# Tuning a nanobody against a DUF86 protein

The target was a DUF86 domain-containing protein from Chloroflexota. Its site consisted of helices and adjoining loops, mixing hydrophobic and charged side chains.

Target sequence: MTRGQQIYCRDILDRIRRIESYTSGGREAFIASELSQDGVIRSLEVIGEVVKRMDLSLLAQHPDIAWSDFAGFRDVLIHQYNNVRIDLVWRFAQEDLPALKQAVTALLRHLEDAADSSGALSDG

Starting nanobody (VHH): AVQLQASGGGFVQPGGSLRLSCAASGFLISYSQMGWFRQAPGKEREFVSAISWGGGSTYYADSVKGRFTISRDNSKNTVYLQMNSLRAEDTATYYCARGELFAFRIRTSPEDYVVWGQGTQVTVSS

Predicted starting complex, target first:
């Protein structure tokens, strides 16, 4: 149970790091790169699928993140007009991603601390 | 023209209930985070509640948690605030506001909201 949730957190963090990489060149570079755009959209799809499998009690520790909306975001996004879709993805990466990263990092630490309490990992 | 119209305010005794409505025209609320704020005379406008664009996430100020419920009905292009167990300190003008499209972080600061409605007065008095 806890180990599976740790894996989910790590999967989300991996995808966040990919989004950061795809958007690191600035807005104009992102607009010019279909590869980066598709990479971010795919990463959002993966995040949405992973969030569906996470325990609601864990997600509730960070109620300022709209976790439930991730499940449908990819589907809404692909039905948008192209320039609107690009703007939405860019804005997500700049304005929402840092808070998501912080929340998932805290959840992973919480889970690691719980695992350490049930298994004696410290040398001391 | 883009408009938000808040309604449903009034006078109510402590412990009573009111339901505020916020009807949007000129835009669809379906993809916007929506929020309620309130302002008492001589005080700053304060956050009350927000609901995510998909409707699955709601957030409340500590002072109203458990007593107020935000909801949305996208088919009526309307957001609601059900206010139960009202107290004298809930007396204020209540405002609804639209946030950015597809925001995933719940925003609690007024400067994060881009369209504001006219307020509706709620007065809780014995």

Nothing was measured: all structures and outcomes were computed predictions. Numbering is sequential along each chain and follows no antibody scheme. Mutated residues always belong to the binder.

## 1. Positions 52, 101 and 105

The first variant had arginine in place of Ser52, glutamine in place of Leu101 and histidine in place of Arg105. The originals hydrogen-bonded to target Asp69, Arg91 and Asp96, respectively. It ranked far lower than the starting design. No reliable pose emerged, perhaps because arginine crowded position 52.

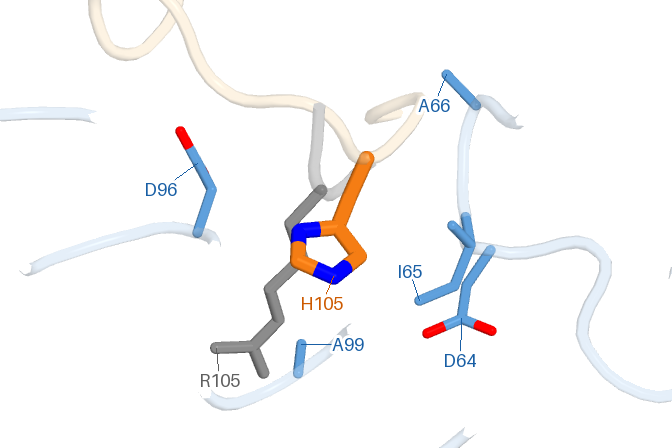
Histidine (orange) in place of Arg105 (gray), with target residues including Asp96 and Ala99 in blue. Throughout, dashed lines are the polar contacts of just the one model drawn; the discussion ignores those that don't recur across predictions.

## 2. Positions 29, 31 and 57

Phenylalanine went in place of both Ile29 and Tyr31, and asparagine in place of Ser57. Ile29 had no steady contact, Tyr31 touched target Val76, and Ser57 hydrogen-bonded to target Ser68. The variant underperformed in silico. Its placement was uncertain, leaving the cause open.

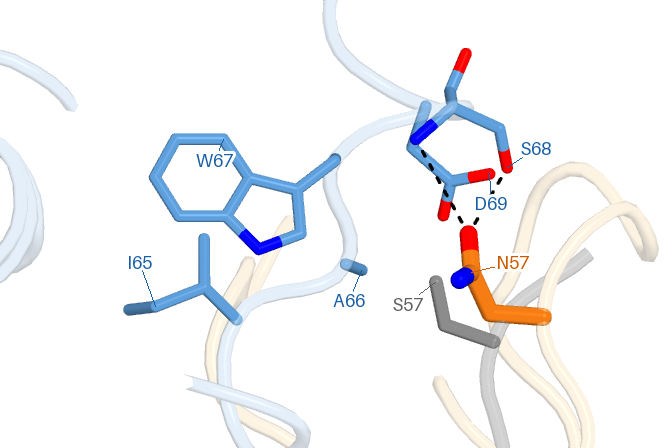
Asparagine in place of Ser57, near target Ala66 and Ser68.

## 3. Positions 52, 53 and 56

This variant put glutamate in place of Ser52, tyrosine in place of Trp53 and isoleucine in place of Gly56. The first two had hydrogen-bonded to target Asp69, and the glycine backbone to target Ser68. It ranked far lower. The pose was unresolved; glutamate may have repelled Asp69.

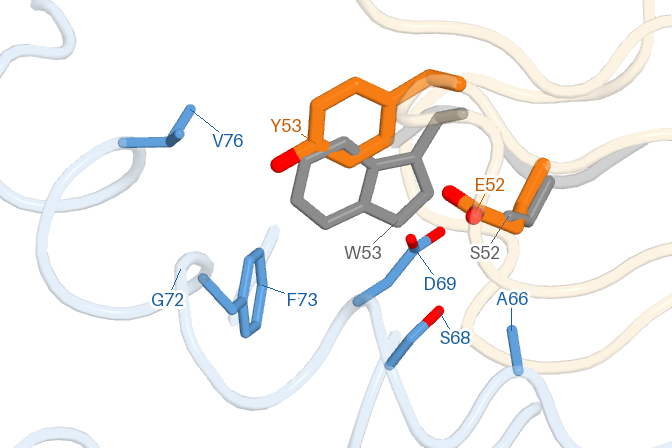
Tyrosine in place of Trp53 and glutamate in place of Ser52, overlaid on the earlier pose near target Asp69.

## 4. Positions 53, 102 and 106

Next came histidine in place of Trp53, serine in place of Phe102 and tyrosine in place of Ile106. Both original aromatics lay against target Phe73 and Val76, while Ile106 paired backbones with target Asp64. The variant underperformed greatly in silico. It lacked a dependable pose, plausibly because serine could not cover the hydrophobic patch.

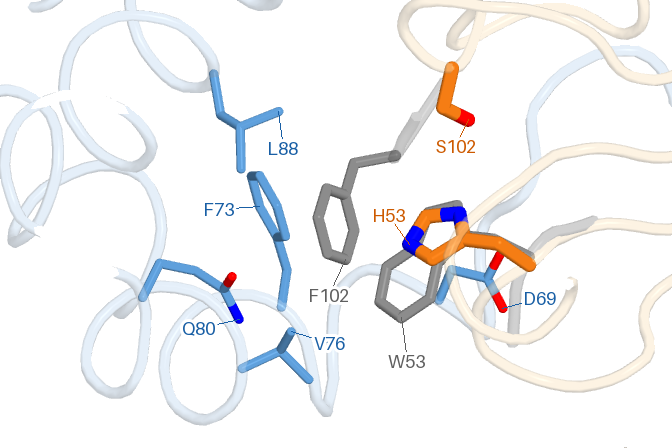
Histidine in place of Trp53 and serine in place of Phe102, overlaid on the earlier pose near target Phe73 and Val76.

## 5. Positions 57 and 106

Aspartate stood in place of Ser57, which had contacted target Ala66 and Ser68, and valine in place of Ile106, beside target Asp64. This pair ranked lower. Those contacts survived, but Asp57 approached target Asp69, suggesting charge repulsion, and binder Tyr59 lost contact with target Pro63.

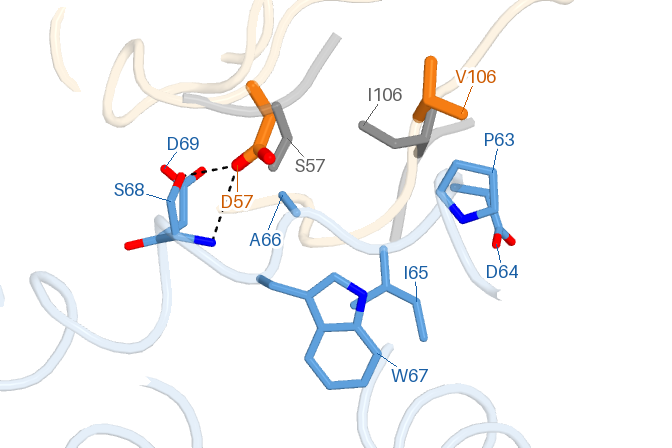
Aspartate in place of Ser57 and valine in place of Ile106, near target Asp64, Ser68 and Asp69.

## 6. Positions 52 and 53

Glutamate in place of Ser52 and tyrosine in place of Trp53 again changed partners of target Asp69, now with Gly56 intact. The variant ranked far lower. Its pose was again uncertain, so the isoleucine of variant 3 was not needed for such a drop.

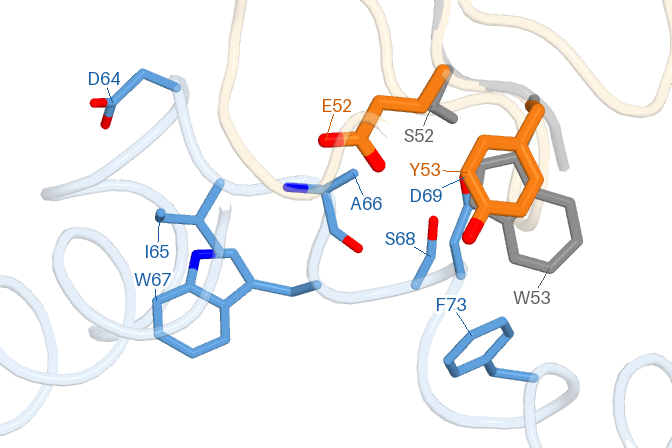
Tyrosine in place of Trp53 and glutamate in place of Ser52, superimposed on the earlier pose near target Asp69 and Phe73.

## 7. Positions 57, 59 and 105

The mutations were valine in place of Ser57, glutamate in place of Tyr59 and asparagine in place of Arg105. The originals contacted target Ser68, Pro63 and Asp96, respectively. In silico, the variant underperformed by a wide margin. No clear pose formed; losing the serine hydroxyl may have contributed.

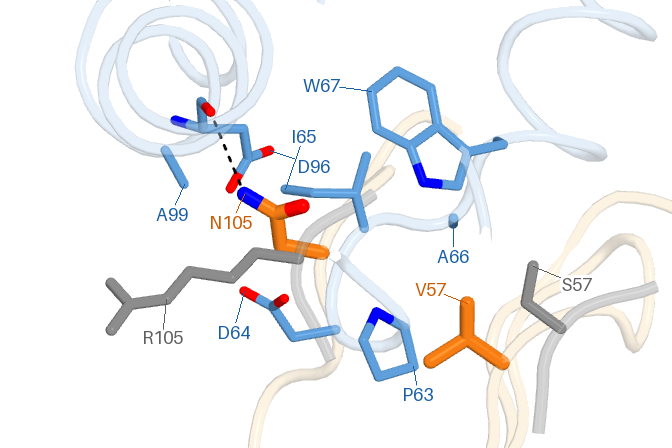
Asparagine in place of Arg105 and valine in place of Ser57, near target Ala66 and Asp96.

## 8. Positions 53 and 103

Arginine went in place of Trp53, a partner of target Asp69, Phe73 and Val76, and asparagine in place of Ala103, which grazed target Asp96. The result ranked far lower. Without a trustworthy pose, neither mutation could be singled out.

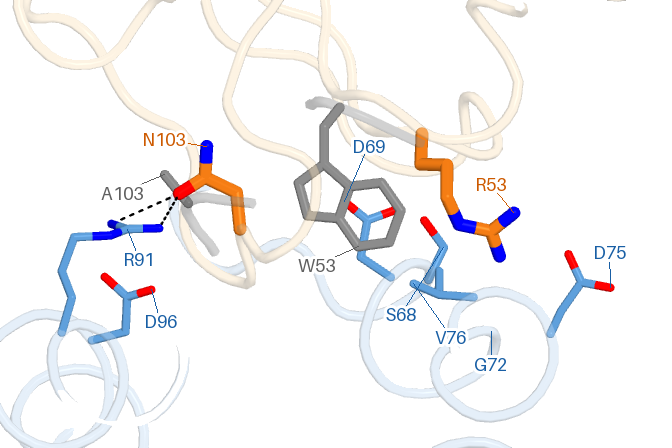
Arginine in place of Trp53 and asparagine in place of Ala103, near target Asp69 and Asp96.

## 9. Positions 33, 53 and 54

This variant carried alanine in place of Gln33, arginine in place of Trp53 and serine in place of Gly54. Gln33 had no steady target contact, while the others hydrogen-bonded to target Asp69. It ranked far lower. The complex was too uncertain for contacts to explain why.

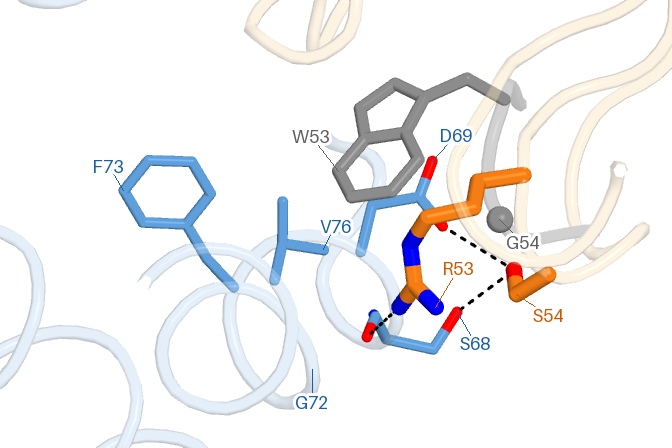
Arginine in place of Trp53 and serine in place of Gly54, near target Ser68 and Asp69.

## 10. Positions 57 and 104

Methionine went in place of Ser57, beside target Ser68, and arginine in place of Phe104, which nestled among target Phe70, Phe73 and Phe92. The variant underperformed heavily in silico. No pose was convincing, probably in part because burying a charge among hydrophobic rings is costly.

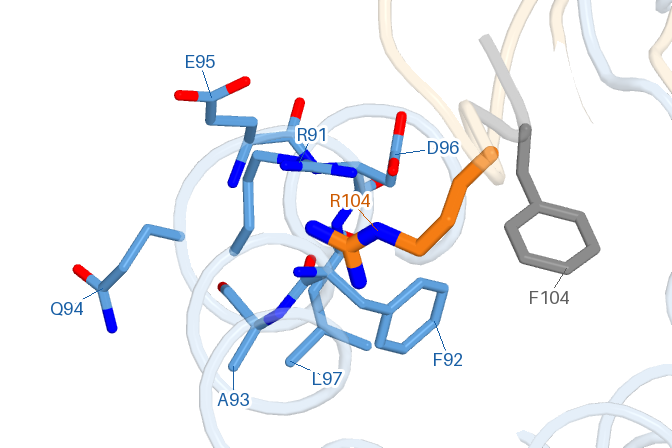
Arginine in place of Phe104, overlaid on the earlier pose near target Phe92 and Asp96.

## 11. Positions 102 and 105

Glycine in place of Phe102 removed a ring touching target Phe73, Val76 and Leu88. Proline in place of Arg105 altered a backbone hydrogen-bonded to target Asp96. Together they ranked far lower. The pose was unsettled; lost packing and proline's missing amide hydrogen were both plausible causes.

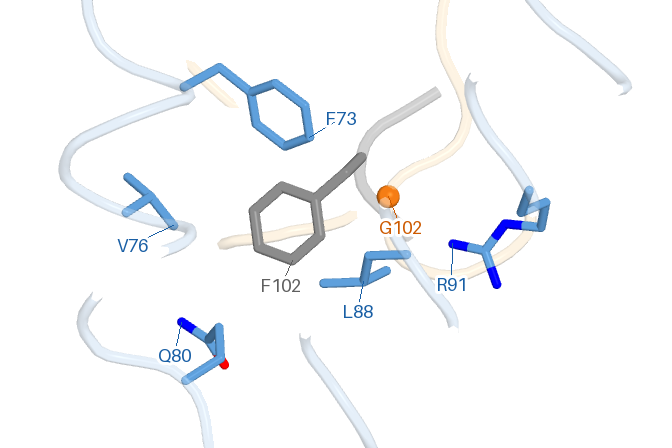
Glycine in place of Phe102, overlaid on the earlier pose near target Phe73, Val76 and Leu88.

## 12. Positions 101 and 105

Proline stood in place of Leu101 and lysine in place of Arg105, whose backbones had hydrogen-bonded to target Arg91 and Asp96, respectively. The variant ranked higher and became the running best. Both bonds persisted, so the contacts did not explain the gain. Proline may have stiffened CDR3, while lysine preserved the positive charge.

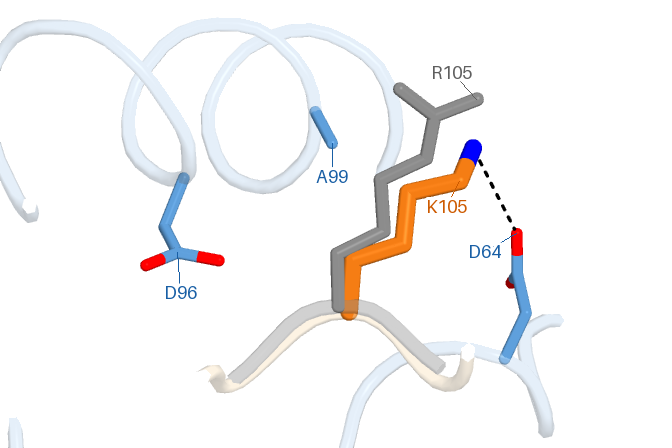
Lysine in place of Arg105, near target Asp64, Asp96 and Ala99.

## 13. Positions 56, 59 and 102

Next were proline in place of Gly56, phenylalanine in place of Tyr59 and methionine in place of Phe102. Gly56 had grazed target Ser68, Tyr59 had touched target Pro63, and Phe102 had covered the hydrophobic patch. The variant ranked far lower than the running best. Contacts largely survived and offered little explanation, though proline might have strained CDR2.

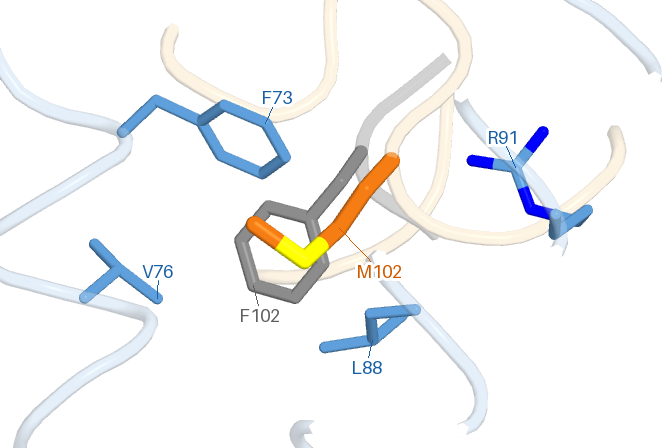
Methionine in place of Phe102, near target Phe73, Val76 and Leu88.

## 14. Positions 52, 53 and 54

Glycine in place of Ser52, arginine in place of Trp53 and serine in place of Gly54 changed a stretch hydrogen-bonded to target Asp69. This variant outperformed the running best in silico and replaced it. Arg53 formed a salt bridge with Asp69, and Ser54 hydrogen-bonded to target Ser68 and Asp69, although CDR3 lost some backbone bonds. Both mutations had also appeared in variant 9, so context apparently mattered: perhaps Gly52 made room, or keeping Gln33 helped.

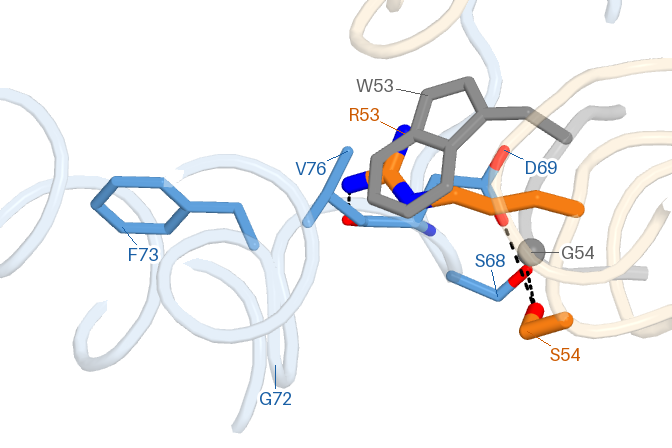
Arginine in place of Trp53 and serine in place of Gly54, near target Ser68, Asp69 and Val76.

## 15. Positions 57, 103 and 106

Aspartate went in place of Ser57, tyrosine in place of Ala103 and valine in place of Ile106. Ser57 had hydrogen-bonded to target Trp67 and Ser68, Ala103 had grazed target Asp69 and Asp96, and Ile106 had met target Asp64. The variant ranked far lower. It had no reliable pose, possibly reflecting repulsion at 57 or crowding at 103.

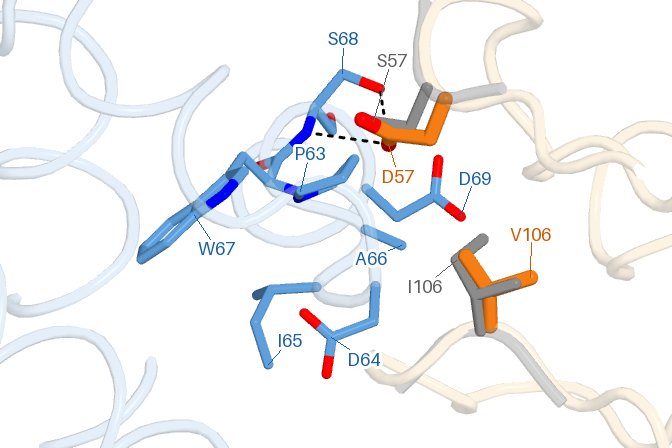
Aspartate in place of Ser57 and valine in place of Ile106, near target Asp64, Trp67 and Ser68.

## 16. Positions 53, 101 and 105

This variant had tryptophan in place of Arg53, glutamate in place of Pro101 and phenylalanine in place of Lys105. The outgoing residues contacted target Asp69, Leu88 and Asp96, respectively. It underperformed sharply in silico. Both aromatics found packing partners, but the salt bridges from position 53 to target Asp69 and from binder Glu100 to target Arg91 vanished. A more negative binder probably suited this acidic site poorly.

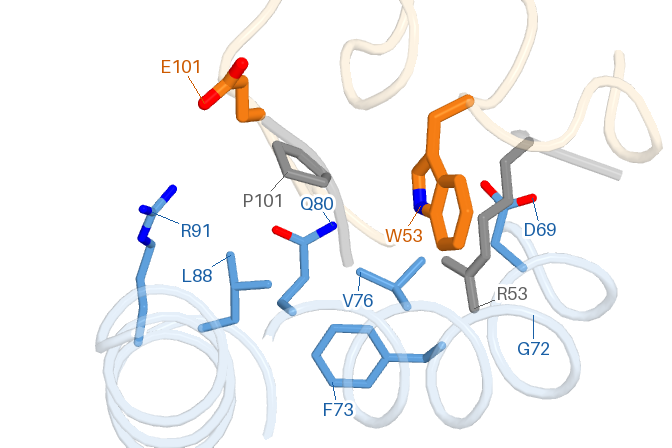
Tryptophan in place of Arg53 and glutamate in place of Pro101, near target Asp69 and Arg91.

## 17. Positions 56, 57 and 101

Asparagine stood in place of Gly56, arginine in place of Ser57 and leucine in place of Pro101. Gly56 had brushed target Ser68, Ser57 had hydrogen-bonded to it, and Pro101 had rested on target Leu88. The combination ranked far lower. Its pose was indeterminate; arginine may have been too bulky for serine's niche.

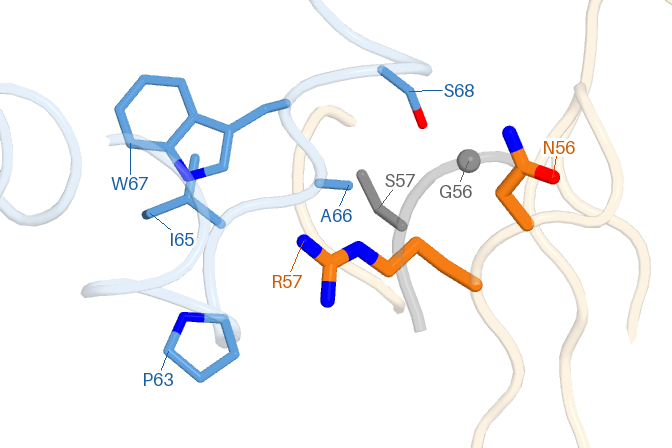
Arginine in place of Ser57 and asparagine in place of Gly56, near target Trp67 and Ser68.

## 18. Positions 28, 103 and 109

Threonine went in place of both Leu28 and Ala103, and arginine in place of Ser109. Ala103 had lightly touched target Asp69 and Asp96; the others had no steady contact. The variant ranked higher and was kept. Contacts at these positions were unchanged, leaving the gain unexplained.

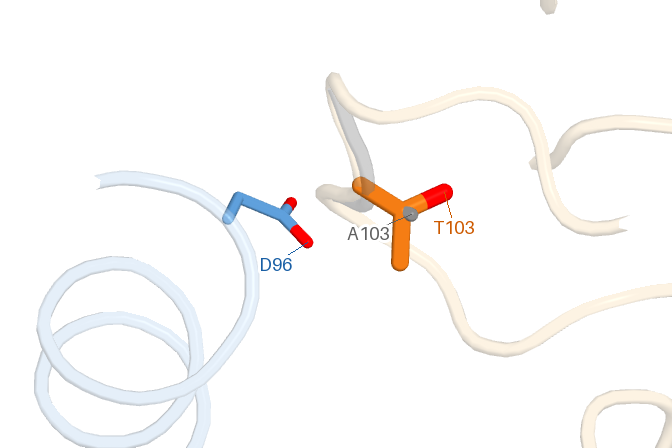
Threonine in place of Ala103, near target Asp96.

## What the predictions favored

Variant 18 was the overall best and ranked far higher than the start. It carried Thr28, Gly52, Arg53, Ser54, Pro101, Thr103, Lys105 and Arg109.

Final sequence: AVQLQASGGGFVQPGGSLRLSCAASGFTISYSQMGWFRQAPGKEREFVSAIGRSGGSTYYADSVKGRFTISRDNSKNTVYLQMNSLRAEDTATYYCARGEPFTFKIRTRPEDYVVWGQGTQVTVSS

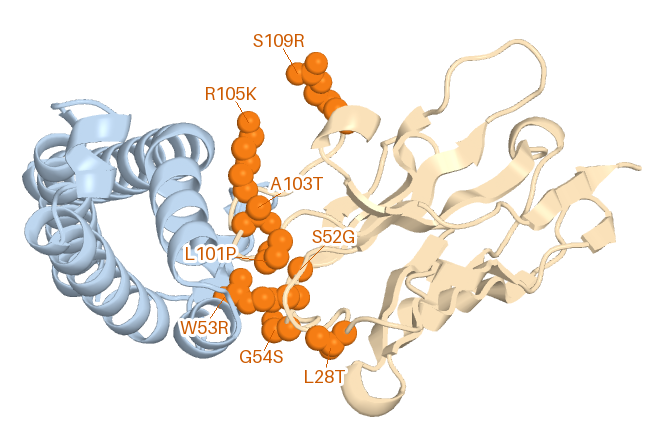
The final complex, with the target pale blue, the binder pale orange and side chains differing from the start as orange spheres.

Because mutations came in groups, preferences at single positions remained inferences. The predictions favored an aromatic core, with binder Phe102 and Phe104 against target Leu44, Phe73 and Phe92. Around it, binder Tyr31 met target Val76 and His79, Tyr59 met target Pro63, Pro101 met target Leu88, and Ile106 paired backbones with target Asp64.

In CDR2, they favored a small residue at 52, Arg53 in the company of Gly52 and Ser54, and serines at 54 and 57 hydrogen-bonding along target Trp67 to Asp69. In CDR3, they favored complementary charges: binder Lys105 and Arg107 near target Asp96, and binder Glu100 opposite target Arg91. The changes to avoid, by these predictions, were acidic or bulky residues at 52 and 57, loss of either core phenylalanine, and loss of the positive charge at 105.